# A minibinder for a Thomasclavelia FCP1 homology domain: review of the interface

The target was an FCP1 homology domain-containing protein from Thomasclavelia.

Target sequence: MNDETVYIFLDVDGVLNNDIARKKYRGTDMRMLNDNNLAELANLVNKINKHYLIVLISTWRYYIDNINILKKSLNKYGLSLSDCLDIDYTKSRGELIIEYCQKRNILFNNILILDDTYIGELSTRLVKCNFKFGLTKQETENALKLLR

Starting design, a 94-residue minibinder: QRYPLSPEAQRRLPRYRRRFGAAVAELVEENSRAAQDPRVDRLEFKRRLDRAEGAAVIILRRQGRSRADEREFFGVFEQLEEEHEDRLRRAARR

Predicted structure:
């Protein structure tokens, strides 16, 4: 495993979709994932210039159909889903990310978290997205600063 | 102590009970009432729903529910999140 691998812990709602688009496309499949947000994720990983792995942290991981939809959409943009967090409703999202890293000897400086919610345990690695817009160029700039 | 159900939740809960069973329907009902509470902020409620959804999915899998049932269930908690956002907006207008 490359010691310089960046692990991207990826939420979906409020990151790869957004409230403006969800309301515009209410009642259609187009509300599930937004092409502009997906394209921006592709732009971010292209700029990282390191080996990376994407780990799904979203409630989408509870549903095999949603995982398959996400995989298909990521593949459209040259991305792939590498793994999902375990399901354990007794633990916070931050606790699950910490356990994931500890089991695999992943250093916290090598992770990036894309989420629209606050994750206190790992706040220095969080690029907090605005639920209204999802992942935009501003979050890409913020992510690149964390990875320097 | 319990908030009243919205008219939409009242209409949906009998169908959820028939479709998903009593245990899951009780989780949905509890969180449908919580969705009406404007004292819980949006992100705190979202975290609450994340945990409840995980618990419900585990119950559904133990019951042997079909993939079609699982697909239908996905939107249930999304609807509750939207209802809570609407409740917060109404409370903020006062």
């Amino acid at each position: 495993m490359n010691d310089e691998t960046v692990y991207i812990f990826l939420d979906v709602d409020g990151v790869l979709n957004n409230d403006i688009a969800r309301k515009k496309y209410r009642g259609t499949d187009m509300r599930m994932l937004n092409d502009n947000n997906l394209a921006e994720l592709a732009n971010l990983v292209n700029k990282i210039n390191k080996h990376y792995l994407i780990v799904l942290i979203s409630t989408w991981r509870y549903y095999i159909d949603n995982i398959n939809i996400l995989k298909k959409s990521l593949n459209k943009y040259g991305l792939s889903l590498s793994d999902c967090l375990d399901i354990d409703y007794t633990k916070s999202r931050g606790e699950l990310i910490i356990e994931y890293c500890q089991k695999r000897n992943i250093l916290f400086n090598n992770i990036l978290i894309l989420d629209d919610t606050y994750i206190g345990e790992l706040s220095t690695r969080l690029v907090k997205c605005n639920f209204k817009f999802g992942l935009t160029k501003q979050e890409t700039e913020n992510a690149l600063k964390l990875l320097r | 102590q319990r908030y009243p159900l919205s008219p939409e939740a009242q209409r949906r809960l009998p169908r959820y009970r028939r479709r998903f069973g009593a245990a899951v329907a009780e989780l949905v009902e509890e969180n449908s009432r919580a969705a009406q509470d404007p004292r819980v902020d949006r992100l705190e409620f979202k975290r609450r729903l994340d945990r409840a959804e995980g618990a419900a999915v585990i119950i559904l899998r133990r019951q042997g529910r079909s993939r079609a049932d699982e697909r239908e269930f996905f939107g249930v908690f999304e609807q509750l999140e939207e209802e809570h956002e609407d409740r917060l907006r109404r409370a903020a207008r006062r």

All structures were predicted, and each mutation's effect was judged from those predictions rather than measured.

The starting design lay against the target with helices 3 and 4. Helix 3 ran from the target's Asp116 and Thr117 loop to its Tyr62, Tyr63 and Tyr89. Helix 4 passed from target Ile64 and Asp65 to a charged patch containing Arg22, Arg26 and Arg31. Each design was made from, and compared with, the incumbent, meaning the best design up to that point. Mutations always refer to the binder.

## Helix 4 and the charged patch

E82F replaced a glutamate that formed salt bridges with target Arg22, Arg26 and Arg31. The design was a far better predicted binder and became the incumbent. Phe82 rested against Arg22 and Arg26, while binder Phe74 gained contact with target Met32. Arginine has a flat guanidinium group and an aliphatic stem, which may have made a ring a better partner here than an exposed counter-charge.

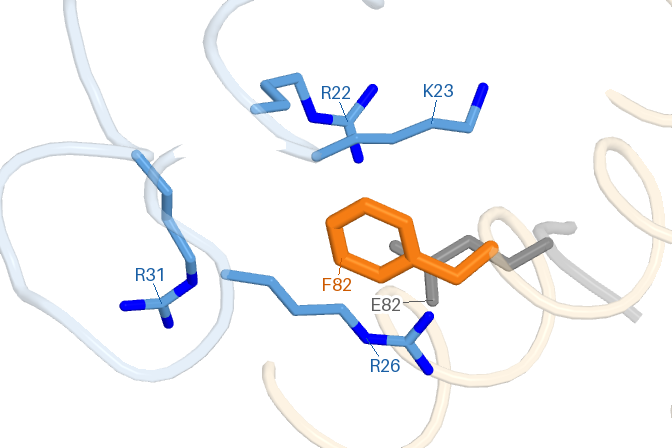
E82F beside target Arg22, Lys23, Arg26 and Arg31, with the old side chain gray, the new one orange and target residues blue. The close-ups each come from a single predicted structure, whose polar contacts are dashed; a bond that most other predictions lack is treated as absent in the text.

F74R and E78R came together. Phe74 had touched target Met32, Tyr63 and Asn66, and Glu78 had paired with target Arg31. The predicted effect was strongly negative, and the binder could not be placed reliably. Lost packing or repulsion from Arg31 could have been responsible, but the mutations were not tested separately.

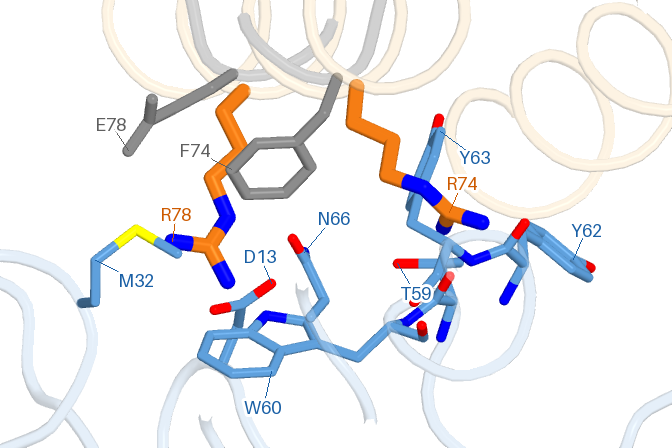
F74R and E78R laid onto the incumbent's pose, near target Met32, Tyr63 and Asn66.

E85Q neutralized a glutamate that lay against target Phe131 and near the like charge of target Asp19. This gave a poorer predicted binder. Gln85 held no steady contact, and binder Glu78 lost its salt bridge to target Arg31. Those losses apparently outweighed any relief from repulsion.

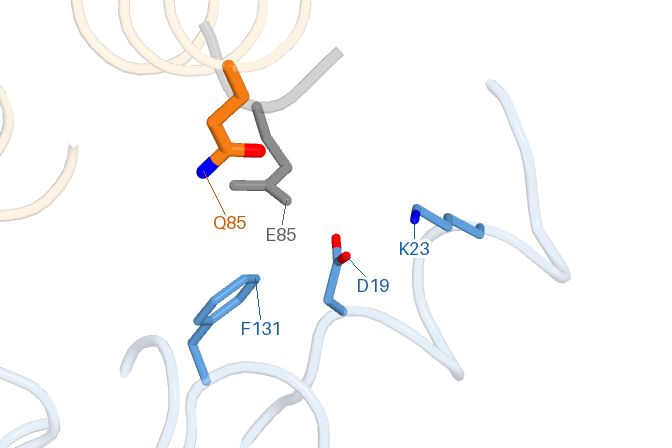
E85Q with target Asp19, Lys23 and Phe131.

## The contact face of helix 3

G54M added a side chain where glycine only grazed target Tyr62 and Tyr89. The design was a much poorer predicted binder, with no dependable placement. Methionine probably needed more room than the close approach of the helix allowed.

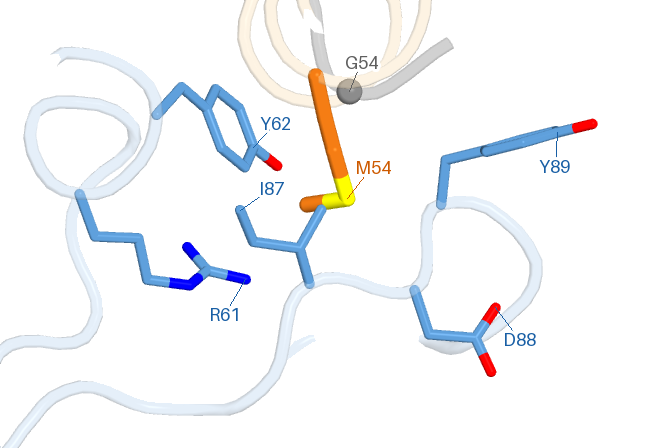
G54M overlaid on the incumbent's pose, with target Tyr62, Ile87 and Tyr89.

K46G removed a lysine that formed salt bridges with target Asp11 and Asp116, hydrogen-bonded to the Asp13 backbone and touched Thr117. The predicted effect was large and negative, leaving the binding mode uncertain. Besides giving up these contacts, a flexible glycine may have destabilized the helix.

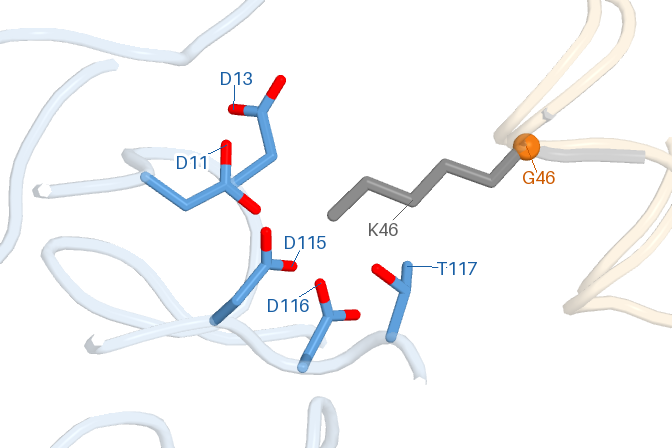
K46G on the incumbent's pose, among target Asp11, Asp13, Asp116 and Thr117.

R42A shortened an arginine that paired with target Asp116 and leaned on Phe131. A far poorer predicted binder resulted, and its position on the target was unresolved. Alanine presumably lacked both the reach and the charge to hold this end of the helix.

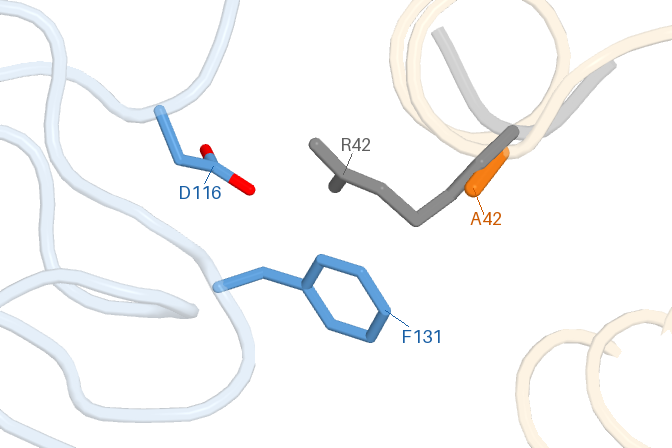
R42A superimposed on the incumbent's pose, with target Asp116 and Phe131.

V57A trimmed a valine nestled against target Tyr62 and Tyr63. The predicted effect was sharply negative, and no trustworthy complex emerged. Such a response to a small truncation suggested that snug hydrophobic contact with these rings mattered.

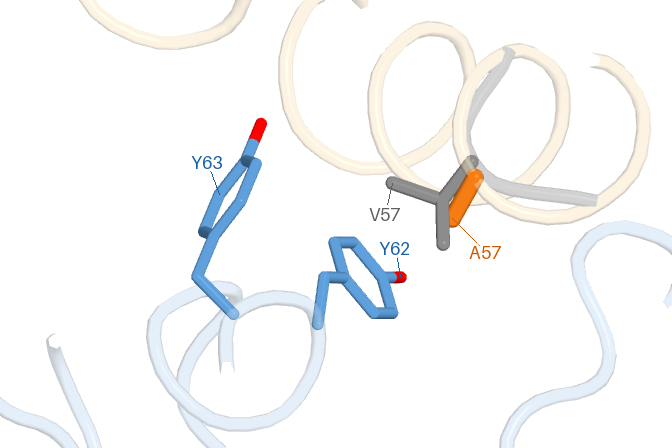
V57A on the incumbent's pose, beside target Tyr62 and Tyr63.

## Along helix 4

E81W replaced a glutamate that formed a salt bridge with target Arg22 but also sat near target Asp13. The design was a much poorer predicted binder. Trp81 reached target Met30, while binder Phe74 lost contact with Met32 and binder Glu78 parted from Arg31. The bulky indole may have shifted the helix, in addition to removing an ion pair.

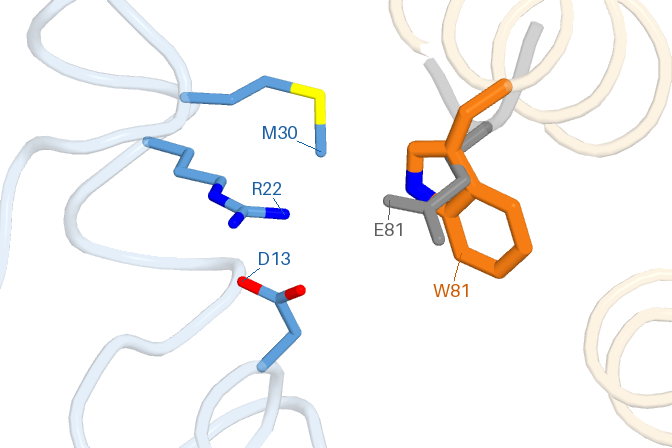
E81W with target Asp13, Arg22 and Met30.

E70R and F74Y changed a glutamate that skimmed target Tyr63 and Ile64, and the phenylalanine lying against target Met32, Tyr63 and Asn66. Their joint predicted effect was strongly negative. Without a reliable pose, the contacts offered no explanation. Both designs that altered Phe74 fared badly, but each carried a second mutation.

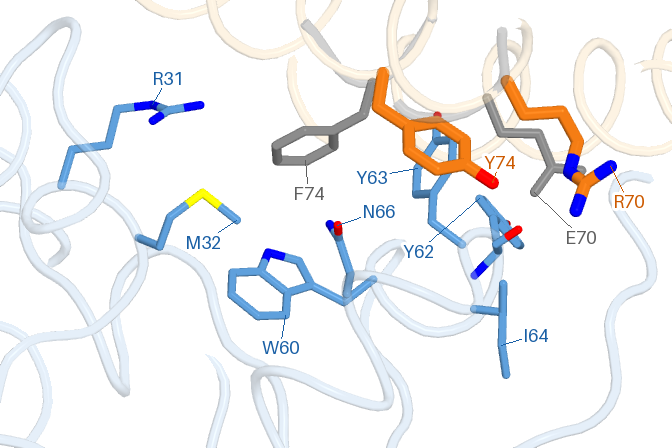
E70R and F74Y laid onto the incumbent's pose, near target Met32, Tyr63, Ile64 and Asn66.

## Helix 3 against the target's loops and tyrosines

L43D put an acid in place of a leucine that touched target Thr117. This was a better predicted binder, and it became the incumbent, with E82F retained. Asp43 kept the Thr117 contact, hydrogen-bonded to the backbone of target Tyr118 and formed a salt bridge with target Lys128. A short carboxylate likely made use of polar partners that leucine could not satisfy.

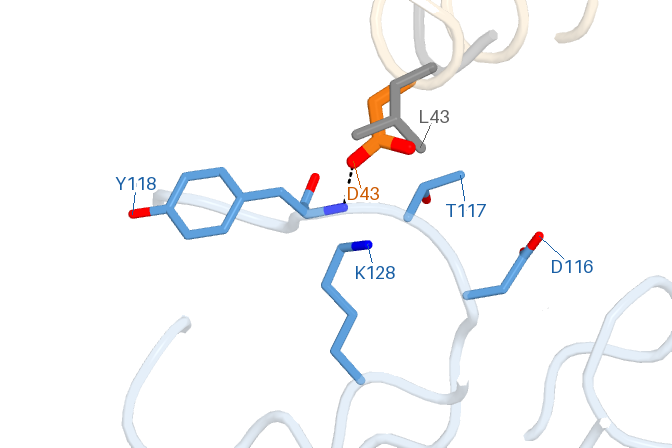
L43D with target Thr117, Tyr118 and Lys128.

G54Y placed a ring at the glycine that lightly brushed target Tyr62 and Tyr89. The predicted effect was large and negative. Tyr54 did contact target Tyr62, Ile87 and Tyr89, but binder Asp43 lost its bridge to Lys128. Together with G54M, this suggested that bulk here disturbed the seating of the helix even when it added local packing.

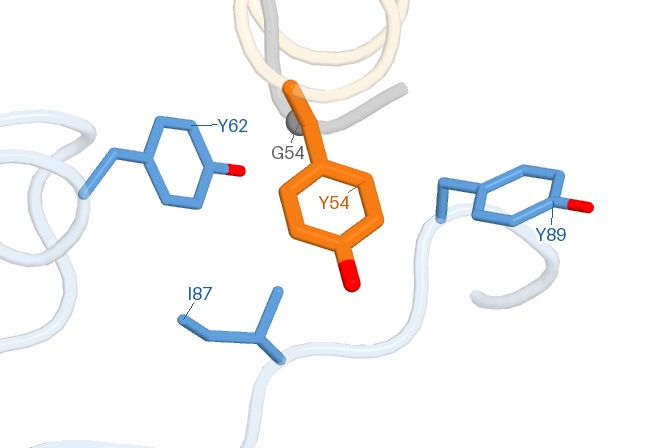
G54Y among target Tyr62, Ile87 and Tyr89.

R42Q exchanged the arginine contacting target Asp116 and Phe131 for a neutral amide. The design was a poorer predicted binder. Gln42 made no salt bridge and scarcely reached Phe131. As with alanine, the result pointed to a need for length and positive charge.

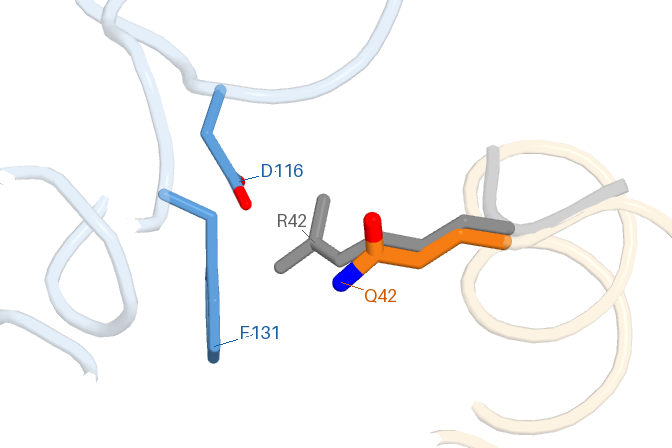
R42Q beside target Asp116 and Phe131.

D50W replaced an aspartate that touched target Thr59, hydrogen-bonded to Tyr62 and paired with the target's Arg93. The predicted effect was severely negative, and the complex could not be modelled with confidence. Tryptophan probably both crowded this site and broke its polar network.

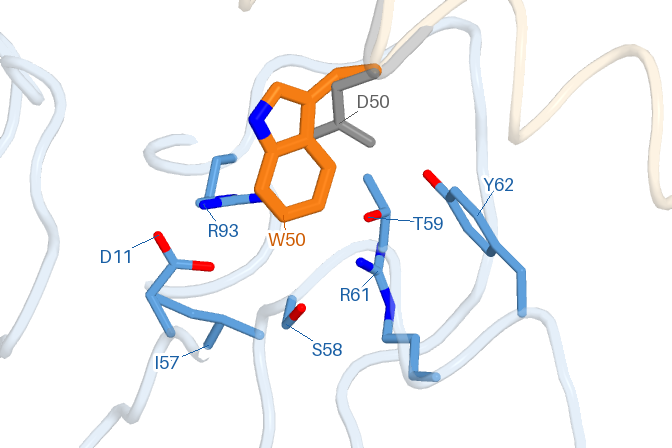
D50W overlaid on the incumbent's pose, with target Thr59, Tyr62 and Arg93.

K46Y altered a lysine that, in this incumbent, paired with target Asp116 and lay against Thr117. The predicted effect was about neutral, so the incumbent stayed. Tyr46 preserved the Thr117 contact without the salt bridge. Set beside K46G, this implied that a substantial side chain mattered more than its charge, although the two were tested in different backgrounds.

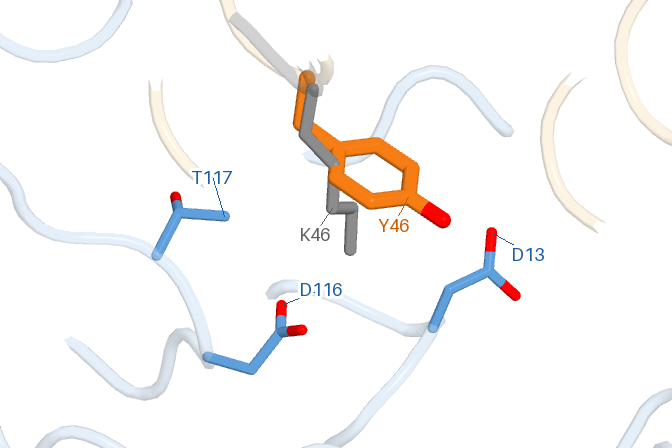
K46Y with target Asp13, Asp116 and Thr117.

E53V replaced a glutamate that lay across target Tyr62 and Tyr63 and hydrogen-bonded to the latter. It produced a far poorer predicted binder. Val53 touched both rings and target Thr59, but the hydrogen bond was gone. Packing alone seemed insufficient, and valine's lower helix propensity may have added to the cost.

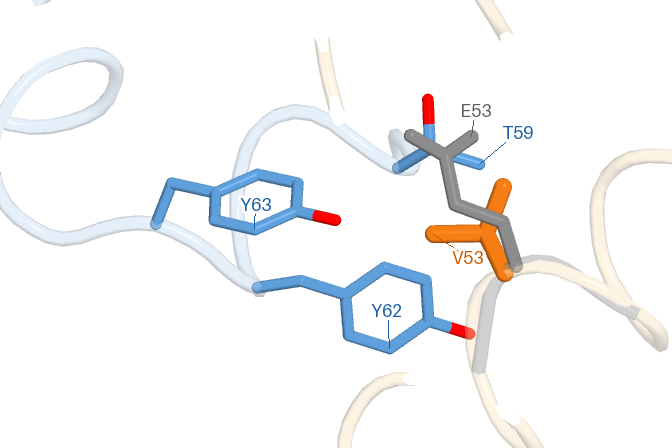
E53V against target Thr59, Tyr62 and Tyr63.

## The two contact patches of helix 4

F82Y added a hydroxyl to the ring resting on target Arg22 and Arg26. Predicted binding was essentially unchanged, and Phe82 was kept. Tyr82 stayed on Arg26 but left Arg22, while binder Glu78 regained its salt bridge to target Arg31. These shifts may have roughly cancelled.

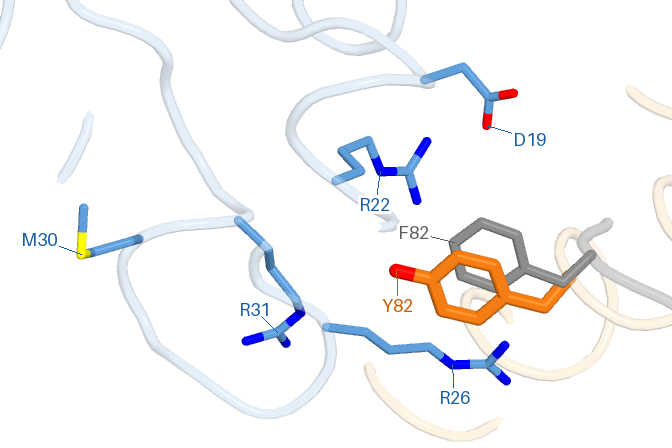
F82Y near target Arg22, Arg26 and Arg31.

R71Y and F73L were made together. Arg71 had a salt bridge to target Asp65 and a backbone hydrogen bond with target Arg31, whose like charge was close by; Phe73 touched target Tyr63. The design was a better predicted binder and became the incumbent. Tyr71 settled against target Tyr63, Asp65 and Asn66 and hydrogen-bonded to Asn66. Leu73 kept the Tyr63 contact, and binder Phe74 regained target Met32. Closer packing and less repulsion were plausible reasons, though neither mutation could be credited alone.

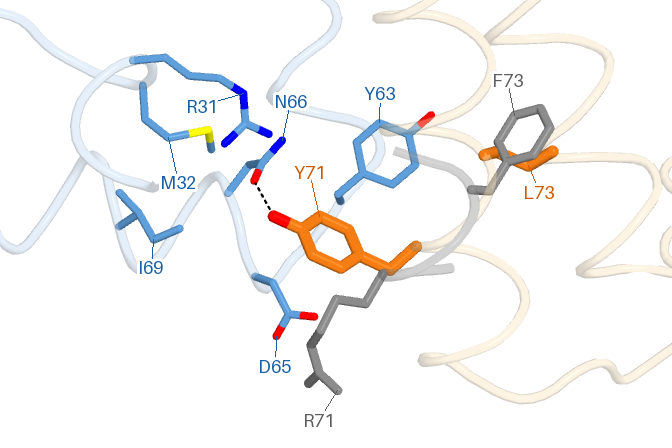
R71Y and F73L with target Arg31, Met32, Tyr63, Asp65 and Asn66.

## The whole interface

The best design overall carried L43D, R71Y, F73L and E82F. It was a far better predicted binder than the start, with a confidently modelled interface.

Final sequence: QRYPLSPEAQRRLPRYRRRFGAAVAELVEENSRAAQDPRVDRDEFKRRLDRAEGAAVIILRRQGRSRADEYELFGVFEQLEFEHEDRLRRAARR

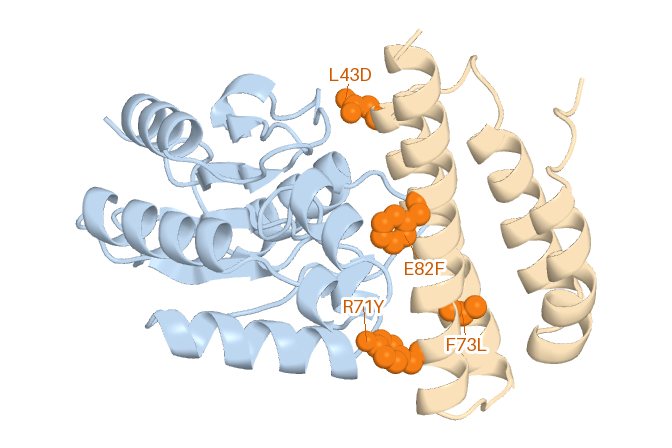
The final complex, with the target pale blue, the binder pale orange and side chains that differ from the start as orange spheres.

On helix 3, the predictions favored well-matched polar side chains: a long cation at 42 for target Asp116 and Phe131, a short acid at 43 for the target's Tyr118 backbone, aspartate at 50 for target Tyr62 and Arg93, and glutamate at 53 for target Tyr63. Against the target's tyrosines they preferred glycine at 54 and valine over alanine at 57. Position 46 accepted lysine or tyrosine against target Thr117.

On helix 4, they favored an aromatic ring at 82 against the target's arginines, and the Tyr71 and Leu73 pair around target Tyr63. Glutamates at 81 and 85 outperformed their replacements despite nearby target acids. Keeping binder Phe74 and Glu78 also looked prudent, though that evidence came only from paired mutations.

The predictions argued against bulk at binder positions 50, 54 and 81, against truncating 42, 46 or 57, and against trading the hydrogen bond at 53 for hydrophobic contact alone.